# Sequence changes in a minibinder against chorismate mutase

The target was chorismate mutase from Gammaproteobacteria.

Target sequence: MTAIKATLEDLRNEINALDTQLVTLLVKRMHVALSIADLKENSVDAVTAKNRVEAVLGRVSQLAANNNGDEAFIRKIYELIISELTEMQLKKKGLF

Starting binder sequence: NLLDRFEKAEKGWAKSPLFQPLAKIAKRYKAGEFKGKPDEAIKALEDFKKELEKSDTFFPTRHAIRKGAEALIEFVREEKAAQ

Here is the predicted structure of the unmutated complex.
Amino acid sequence: MTAIKATLEDLRNEINALDTQLVTLLVKRMHVALSIADLKENSVDAVTAKNRVEAVLGRVSQLAANNNGDEAFIRKIYELIISELTEMQLKKKGLF
Amino acid sequence: NLLDRFEKAEKGWAKSPLFQPLAKIAKRYKAGEFKGKPDEAIKALEDFKKELEKSDTFFPTRHAIRKGAEALIEFVREEKAAQ
């Protein structure tokens, strides 16, 4: 339980464990987003969902702040997630 | 084929002003305007990408249009290499 000193190896193992959780959740988020796309109106405006995207970015920025994280970092990550998933949704619906 | 996909997409993207210049390049390419000069098509697409990145287009829309332009560049490069 009590570590006297964390090694570089210990911290790399911790990162690897965190990466497992991150990938698992990102894949689940991807599947949910694709399921949501099936329920959306079949239009570019409905799929790109500007107002919803802005709300999500505001929410994750606040979550980062509440957890003493870097809001800009989290926003950049979520912009990439949203961009990639929106492209997948557009392709899935035959819109591009 | 990819050129046909751009043609089919025009209606759904009518309100996206930066999609239309991309679709026009695809139409010009399909019509043979770049026959024998594929590097001019690539340059037009690279120039379009530069203008796209300067725009204030909503970022998921900009990302999708960028990926379309990159796919068309690769399509042109593959046709060039096959000649």
């Amino acid at each position: 339980m009590t570590a006297i000193k964390a090694t570089l190896e210990d911290l790399r193992n911790e990162i690897n464990a965190l990466d497992t959780q991150l990938v698992t959740l990102l894949v689940k988020r991807m599947h949910v987003a694709l399921s949501i796309a099936d329920l959306k109106e079949n239009s570019v405006d409905a799929v790109t969902a500007k107002n919803r995207v802005e709300a999500v970015l505001g929410r994750v920025s606040q979550l980062a702040a509440n957890n003493n994280g870097d809001e800009a970092f989290i926003r950049k990550i979520y912009e990439l997630i949203i961009s990639e998933l929106t492209e997948m949704q557009l392709k899935k619906k035959g819109l591009f | 084929n990819l050129l046909d996909r751009f043609e089919k997409a025009e209606k759904g993207w009518a309100k996206s002003p930066l999609f239309q210049p991309l679709a026009k390049i695809a139409k010009r390419y399909k019509a043979g305007e770049f026959k024998g000069k594929p590097d001019e098509a690539i340059k037009a697409l690279e120039d379009f990408k530069k203008e796209l990145e300067k725009s204030d287009t909503f970022f998921p829309t900009r990302h999708a249009i960028r990926k379309g332009a990159e796919a068309l560049i690769e399509f042109v490069r593959e046709e060039k290499a096959a000649q």

Every structure and binding outcome described here was predicted by computation, not measured.

## Trial 1: A64L

Binder A64, in helix 4, only grazed target L90 and F96. In our computational screen, A64L was predicted to weaken binding. The variant had no reliable placement on the target, perhaps because leucine crowded this spot in the starting design, which remained the template.

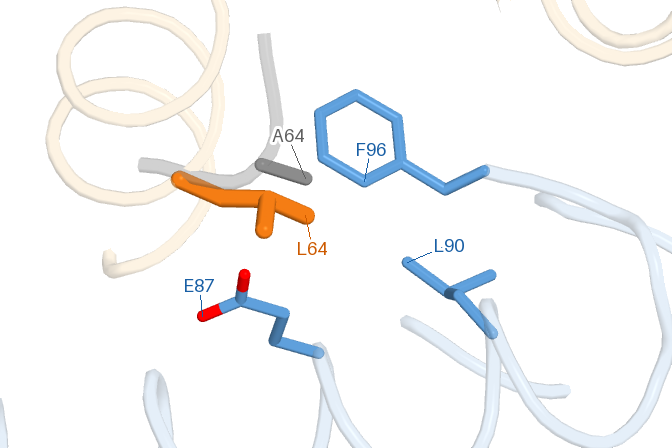
A64L near target E87, L90 and F96, with the old side chain gray, the new one orange and target residues blue. Each close-up shows one of several predicted models, with close polar atoms joined by dashes; only those that persist from model to model count as bonds in the text.

## Trial 2: A64I

The same alanine, at the edge of target L90 and F96, became isoleucine. This variant's predicted binding was weaker than the template's. Again no dependable complex emerged, suggesting that rearranging leucine's bulk was not enough. The alanine stayed.

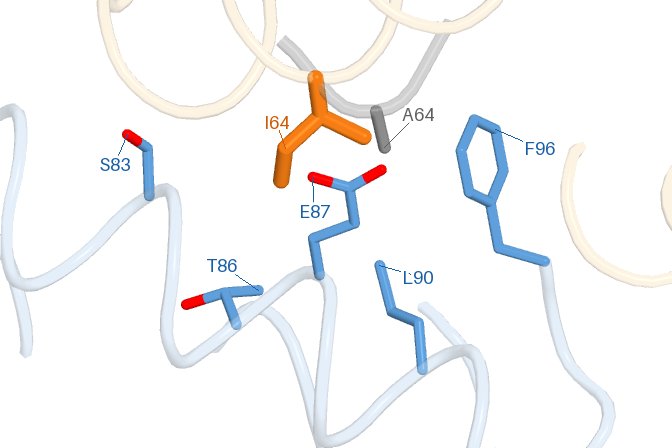
A64I with target S83, T86, E87, L90 and F96.

## Trial 3: K15L, F19L, A64D

Binder loop residue K15 brushed target D45, F19 in helix 2 rested against F96, and A64 grazed L90 and F96. Set against the template, the triple variant was a weaker predicted binder and was dropped. Its position on the target was uncertain. Aspartate beside hydrophobic residues and acidic E87 may have been costly, but its effect was not isolated.

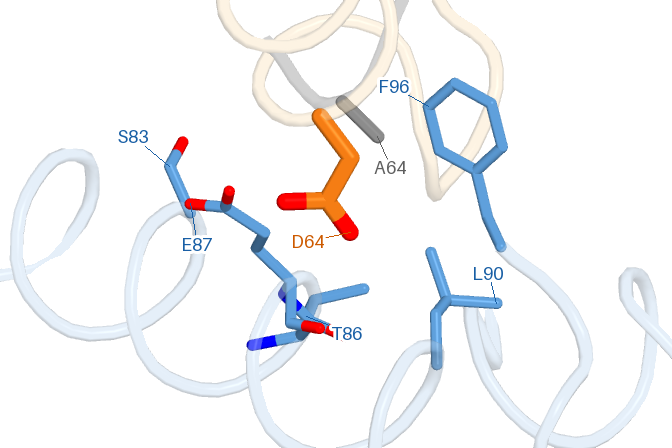
A64D laid onto the earlier design's pose, with target S83, T86, E87, L90 and F96.

## Trial 4: P60V, A64V, K67R, E74R

In binder helix 4, P60 lay against target T86, A64 grazed L90 and F96, K67 formed a salt bridge with E87, and E74 had no lasting contact. With these four changes, the modelled complex seemed more tightly bound, and it became the template.

V60 reached target V53 as well as T86, V64 nestled against E87, L90 and F96, and R67 bridged both E84 and E87. R74 stayed clear of the target. Compact hydrophobic packing and arginine's broad charged tip plausibly outweighed the loss of binder F59's contact with I82 and H63's hydrogen bond to E84, though no single change could be credited.

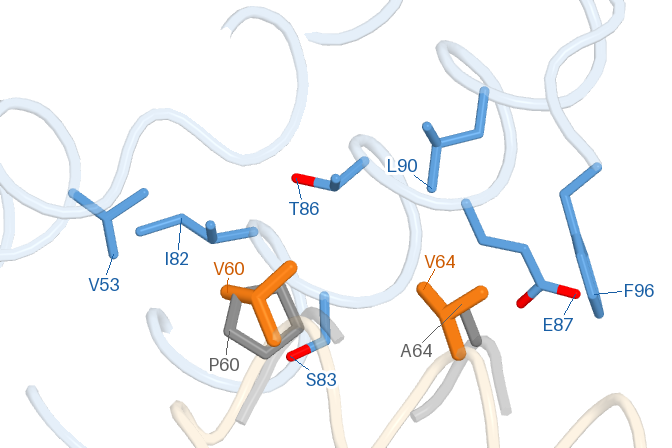
P60V and A64V with target V53, I82, S83, T86, E87, L90 and F96.

## Trial 5: S16Y

Binder S16 sat in a loop without consistently reaching the target. S16Y was predicted to favor binding and was carried forward. The tyrosine lay against target V44 and hydrogen-bonded to D45. A long aromatic side chain with a polar tip probably suited this pairing of hydrophobic and acidic neighbors.

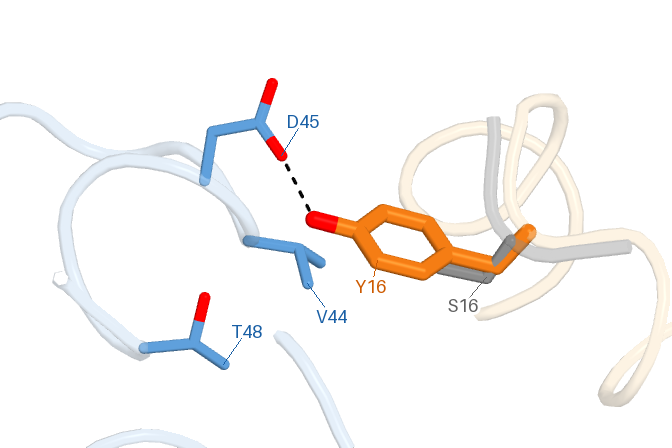
S16Y with target V44, D45 and T48.

## Trial 6: A9Q, G12A, V60R, R67Q

In binder helix 1, A9 lightly contacted target L95 and F96, and G12 brushed V44. V60 lay against T48, V53 and T86, while R67 bridged E84 and E87. Engineered into the template, these changes greatly loosened predicted binding and were discarded. No trustworthy binding arrangement was found. Crowding a charged arginine into valine's site and neutralizing position 67 were both possible causes.

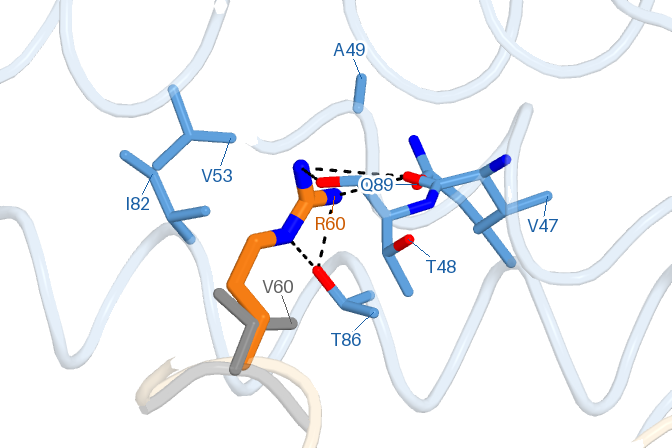
V60R with target V47, T48, A49, V53, I82, T86 and Q89.

## Trial 7: K15H, V64M, R67N

Binder K15 now formed a salt bridge with target D45, V64 contacted E87, L90 and F96, and R67 paired with E84 and E87. The screen predicted that these changes would weaken binding, so the template stood.

H15 lost hold of target D45, and N67 touched and hydrogen-bonded to E87 only. M64 kept valine's partners, showing that a longer side chain could fit here, and binder H63 regained its hydrogen bond to E84. The lost salt bridges were the likeliest cost.

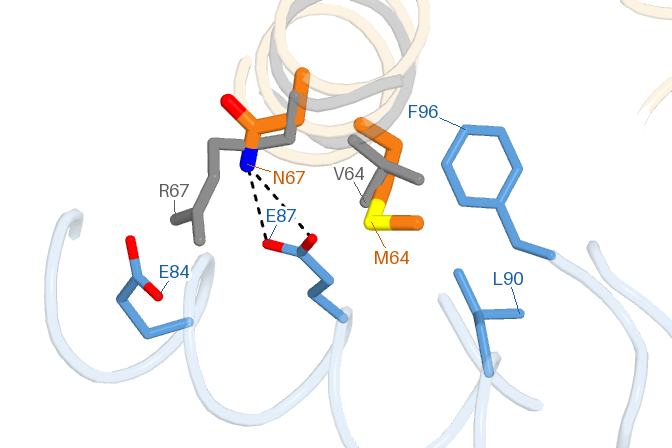
V64M and R67N with target E84, E87, L90 and F96.

## Trial 8: H63F, A71E

In binder helix 4, H63 rested on target S83, and A71 made no persistent contact. The double variant's computed binding was stronger than the template's, and both changes were kept.

F63 spread across target L80, S83 and E84. E71 formed a salt bridge with K91, although it also approached the like-charged E87, and binder R5 gained contact with F96. The wider packing, the new charge pair or both could have helped.

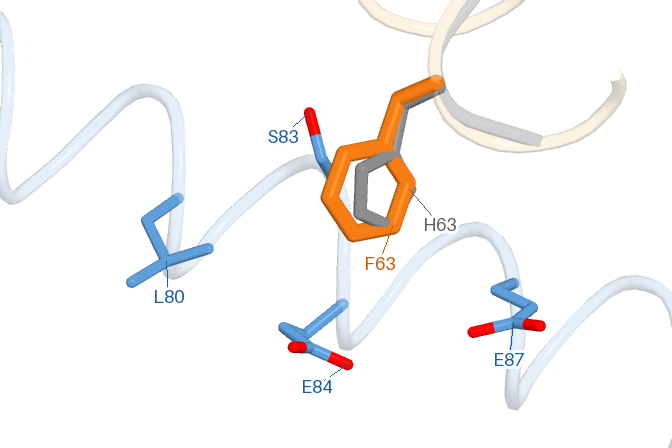
H63F with target L80, S83, E84 and E87.

## Trial 9: A9D, Y16F, F59T, F63L

Binder A9 skimmed target L95 and F96, and Y16 engaged V44 and D45. F59 covered V53, L57 and E79, and F63 covered L80, S83 and E84. Compared with the template, this variant was a far weaker predicted binder and was set aside. It could not be placed reliably. Two rings and a hydrogen-bonding hydroxyl were removed while a charge was introduced beside hydrophobic residues, and any of these may have mattered.

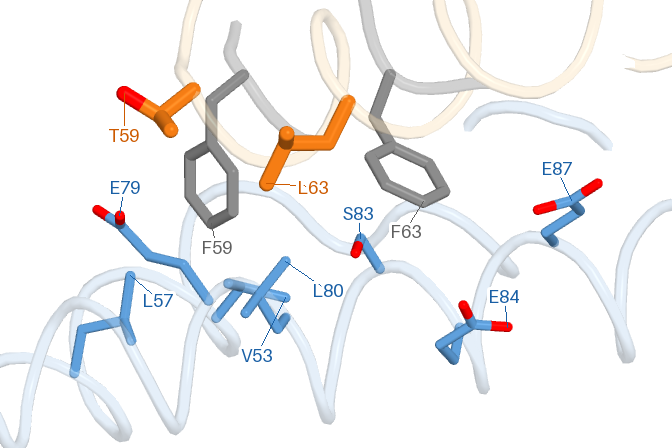
F63L and F59T with target V53, L57, E79, L80, S83, E84 and E87.

## Trial 10: A9I, K11E, T61L

Binder A9 made only slight contact with target L95 and F96, K11 in the same helix had no regular partner, and T61 in helix 4 brushed T48. With these changes, the predicted complex seemed more tightly bound, and it became the template.

I9 settled against target L95 and F96, L61 met T48, and E11 remained unengaged. Binder Y16 added a hydrogen bond to the D45 backbone, and E71 no longer sat close to E87. Binder R5 lost a hydrogen bond to the F96 backbone, and F19 eased away from F96. Filling two marginal contacts with larger hydrophobic groups was a plausible shared explanation.

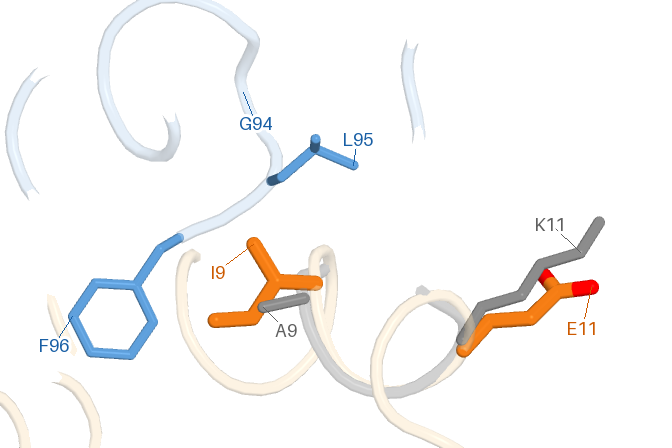
A9I and K11E with target G94, L95 and F96.

## Trial 11: F63H

Binder F63, spanning target L80, S83 and E84, was returned to histidine. This change was predicted to disfavor binding, so phenylalanine stayed. H63 touched S83 and E84 and hydrogen-bonded to E87, but missed L80, while binder E71 again neared E87. The hydrophobic ring's reach to L80 appeared to be worth more than the hydrogen bond.

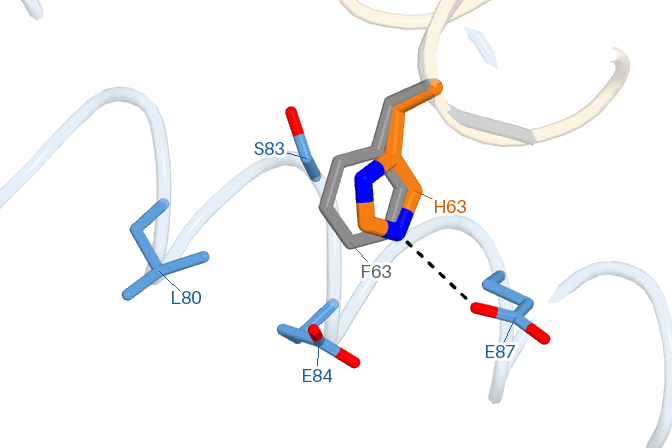
F63H with target L80, S83, E84 and E87.

## Trial 12: E71M

Binder E71 formed a salt bridge with target K91. Introduced into the template, E71M roughly preserved predicted binding and was not adopted. Methionine leaned on target F96 instead, while binder R5 lost contact with that ring. Either the exchanged interactions balanced out or this position contributed little.

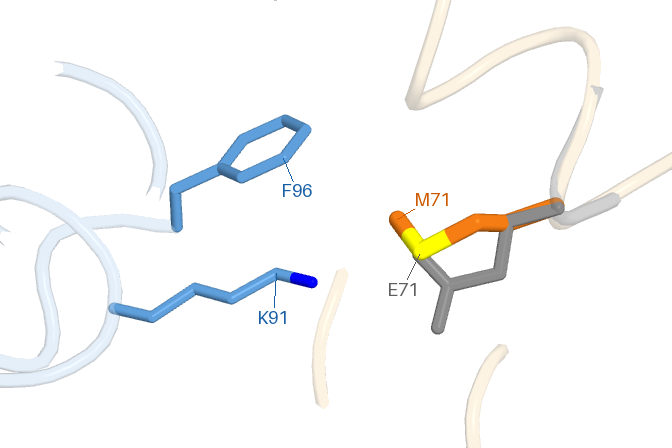
E71M with target K91 and F96.

## Trial 13: F58V

Binder F58, in the loop before helix 4, lay across target T48, K50 and V53. In the screen, F58V was predicted to weaken binding, and the template was retained. Valine reached only K50, so it was probably too short to cover the surface that the ring had spanned.

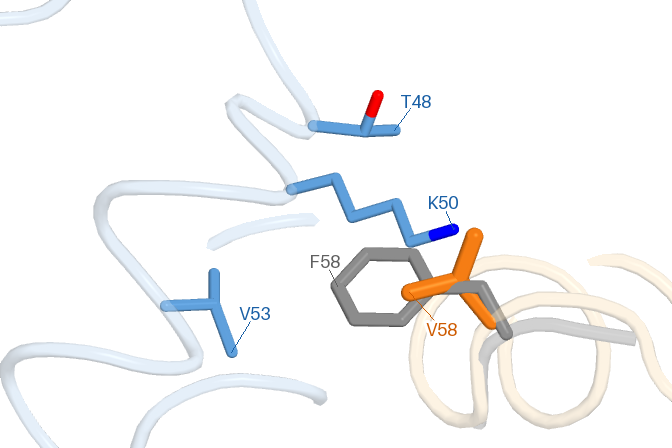
F58V with target T48, K50 and V53.

## Trial 14: K15H, F19Y, F58Q, F59W

Binder K15 and F19 now only grazed target D45 and F96, respectively. F58 covered T48, K50 and V53, and F59 covered V53, L57 and E79. The variant's predicted binding was much weaker than the template's, and it was dropped.

H15 left the target, Y19 still grazed F96, and W59 added I82 to phenylalanine's partners. Q58 kept only K50, as valine had. That loss probably contributed, though the other changes may have deepened the decline.

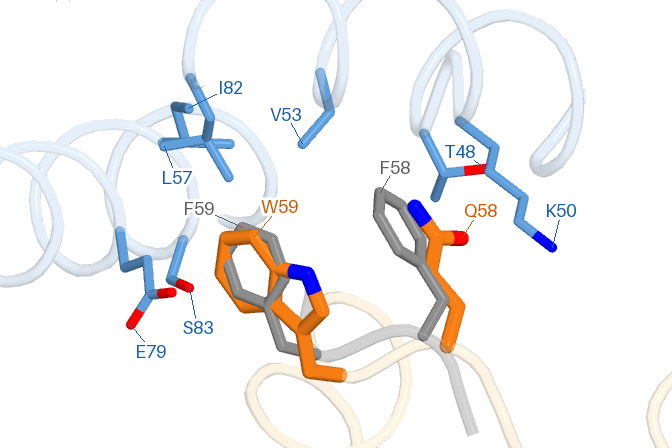
F59W and F58Q with target T48, K50, V53, L57, E79, I82 and S83.

## Trial 15: W13Y, V60T

W13 in binder helix 1 contacted target V44 and F96 and hydrogen-bonded to the L95 backbone, while V60 rested on T86. Set against the template, the double variant was a weaker predicted binder and was not kept.

Y13 retained those interactions and also lay against target L95, and T60 met I82, S83 and T86. Binder F58, L61 and V64 gained neighbors too, whereas R5 left F96, R67 lost its packing against E87, and E71 lost its bridge to K91. These mixed shifts did not clearly explain the outcome.

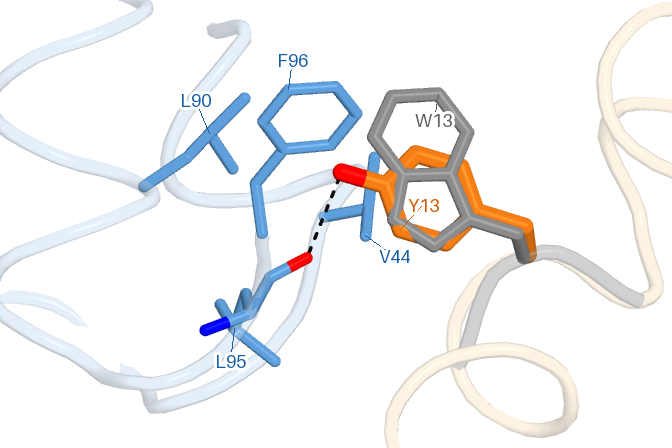
W13Y with target V44, L90, L95 and F96.

## Trial 16: I9V, F63D

Binder I9 lay against target L95 and F96, and F63 against L80, S83 and E84. With both changes, the modelled complex seemed far more loosely bound, and the template stood.

V9 kept both partners, but D63 only touched and hydrogen-bonded to target S83. Binder R5, F19 and R67 picked up contacts without making up the difference. Replacing a ring with a negative charge near target E84 and E87 was the likelier cause.

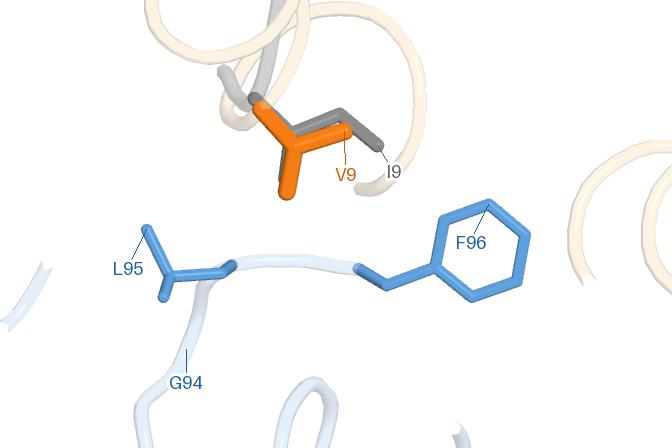
I9V with target G94, L95 and F96.

## Trial 17: W13F, F19V, F58L, V60D

Binder W13 engaged target V44, L95 and F96, F19 skimmed F96, F58 spanned T48, K50 and V53, and V60 met T86. These changes were predicted to disfavor binding strongly and were discarded. The binder had no well-defined position on the target. Possible reasons included the loss of tryptophan's hydrogen-bond donor, reduced packing and a buried charge at position 60.

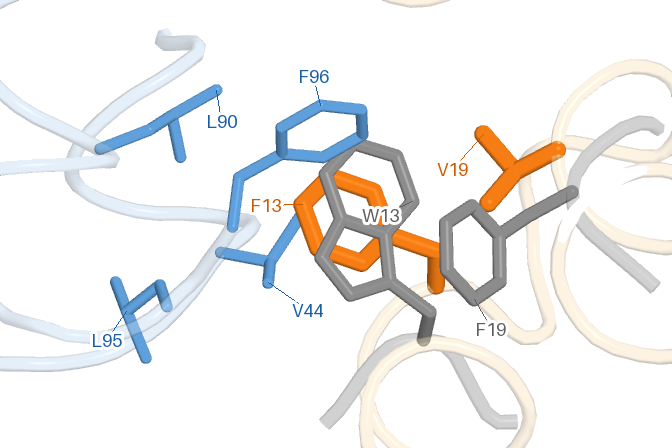
W13F and F19V with target V44, L90, L95 and F96.

## Trial 18: R5S, R67Y

R5 in binder helix 1 touched target F96 and sat near the like-charged K91, while R67 bridged E84 and E87. Built into the template, the pair sharply loosened predicted binding and was dropped.

S5 lost contact with the target. Y67 hydrogen-bonded to E87 and K91 and lay against both of them and F96, but binder F63 lost L80 and E71 lost its bridge to K91. As with asparagine, neutral hydrogen bonds apparently did not replace arginine's salt bridges, although R5S may also have contributed.

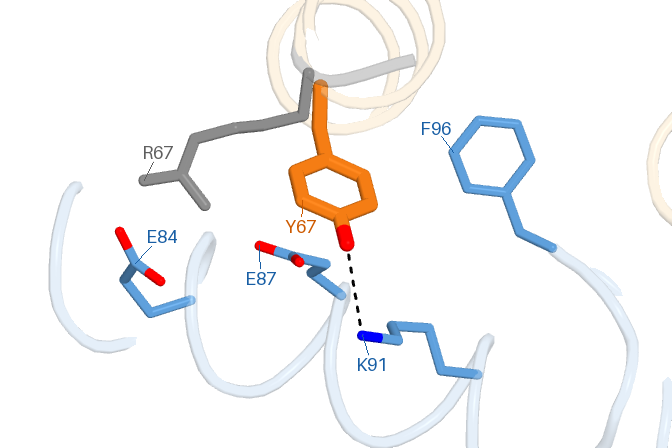
R67Y with target E84, E87, K91 and F96.

## Trial 19: F58I, F63L

Binder F58 covered target T48, K50 and V53, and F63 covered L80, S83 and E84. The screen predicted that these changes would weaken binding greatly, so neither was kept. No credible complex was obtained. Both replacements were hydrophobic, which suggested that ring size and shape mattered at one or both sites.

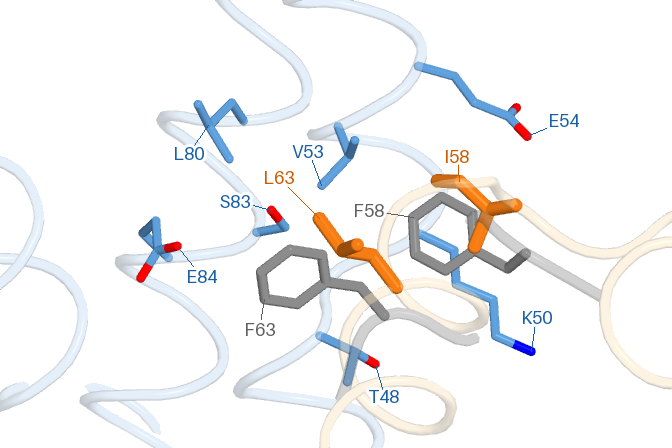
F58I and F63L with target T48, K50, V53, E54, L80, S83 and E84.

## The final design

The best design was the template from trial 10, carrying A9I, K11E, S16Y, P60V, T61L, H63F, A64V, K67R, A71E and E74R. It was predicted to bind far better than the starting design, with a confidently modelled interface.

Final binder sequence: NLLDRFEKIEEGWAKYPLFQPLAKIAKRYKAGEFKGKPDEAIKALEDFKKELEKSDTFFVLRFVIRRGAEELIRFVREEKAAQ

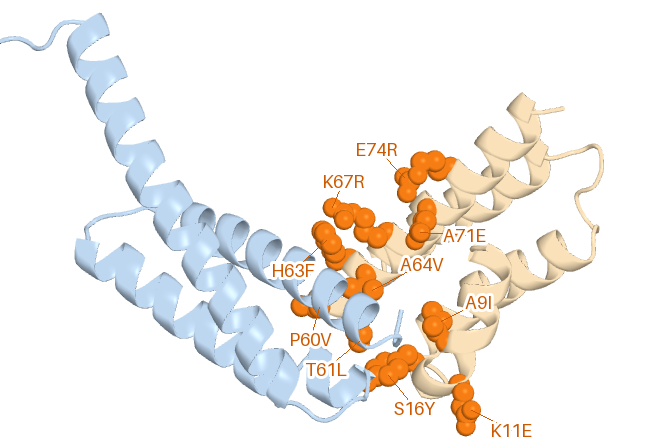
The final complex, with the target pale blue, the binder pale orange and side chains that differ from the start as orange spheres.

## What this target wants from a binder

The predictions favored aromatic side chains at three individually tested binder positions: Y16 against target V44 and D45, F58 across T48, K50 and V53, and F63 reaching L80 beside S83 and E84.

Evidence from combined changes supported binder W13 against target V44, F96 and the L95 backbone, and F59 over V53, L57 and E79. It also favored aliphatic packing by I9 against L95 and F96, V60 against T86, L61 against T48, and V64 against E87, L90 and F96. Positively charged R67 suited target E84 and E87, whereas binder position 71 accepted glutamate or methionine about equally.

The predictions argued against replacing the rings at binder positions 58 and 63 with smaller or polar groups. Leucine and isoleucine at 64 were disfavored in the starting design. Variants that neutralized 67 or placed charges at 9, 60, 63 or 64 also fared poorly, though always alongside other changes. Extra contacts alone did not ensure stronger predicted binding.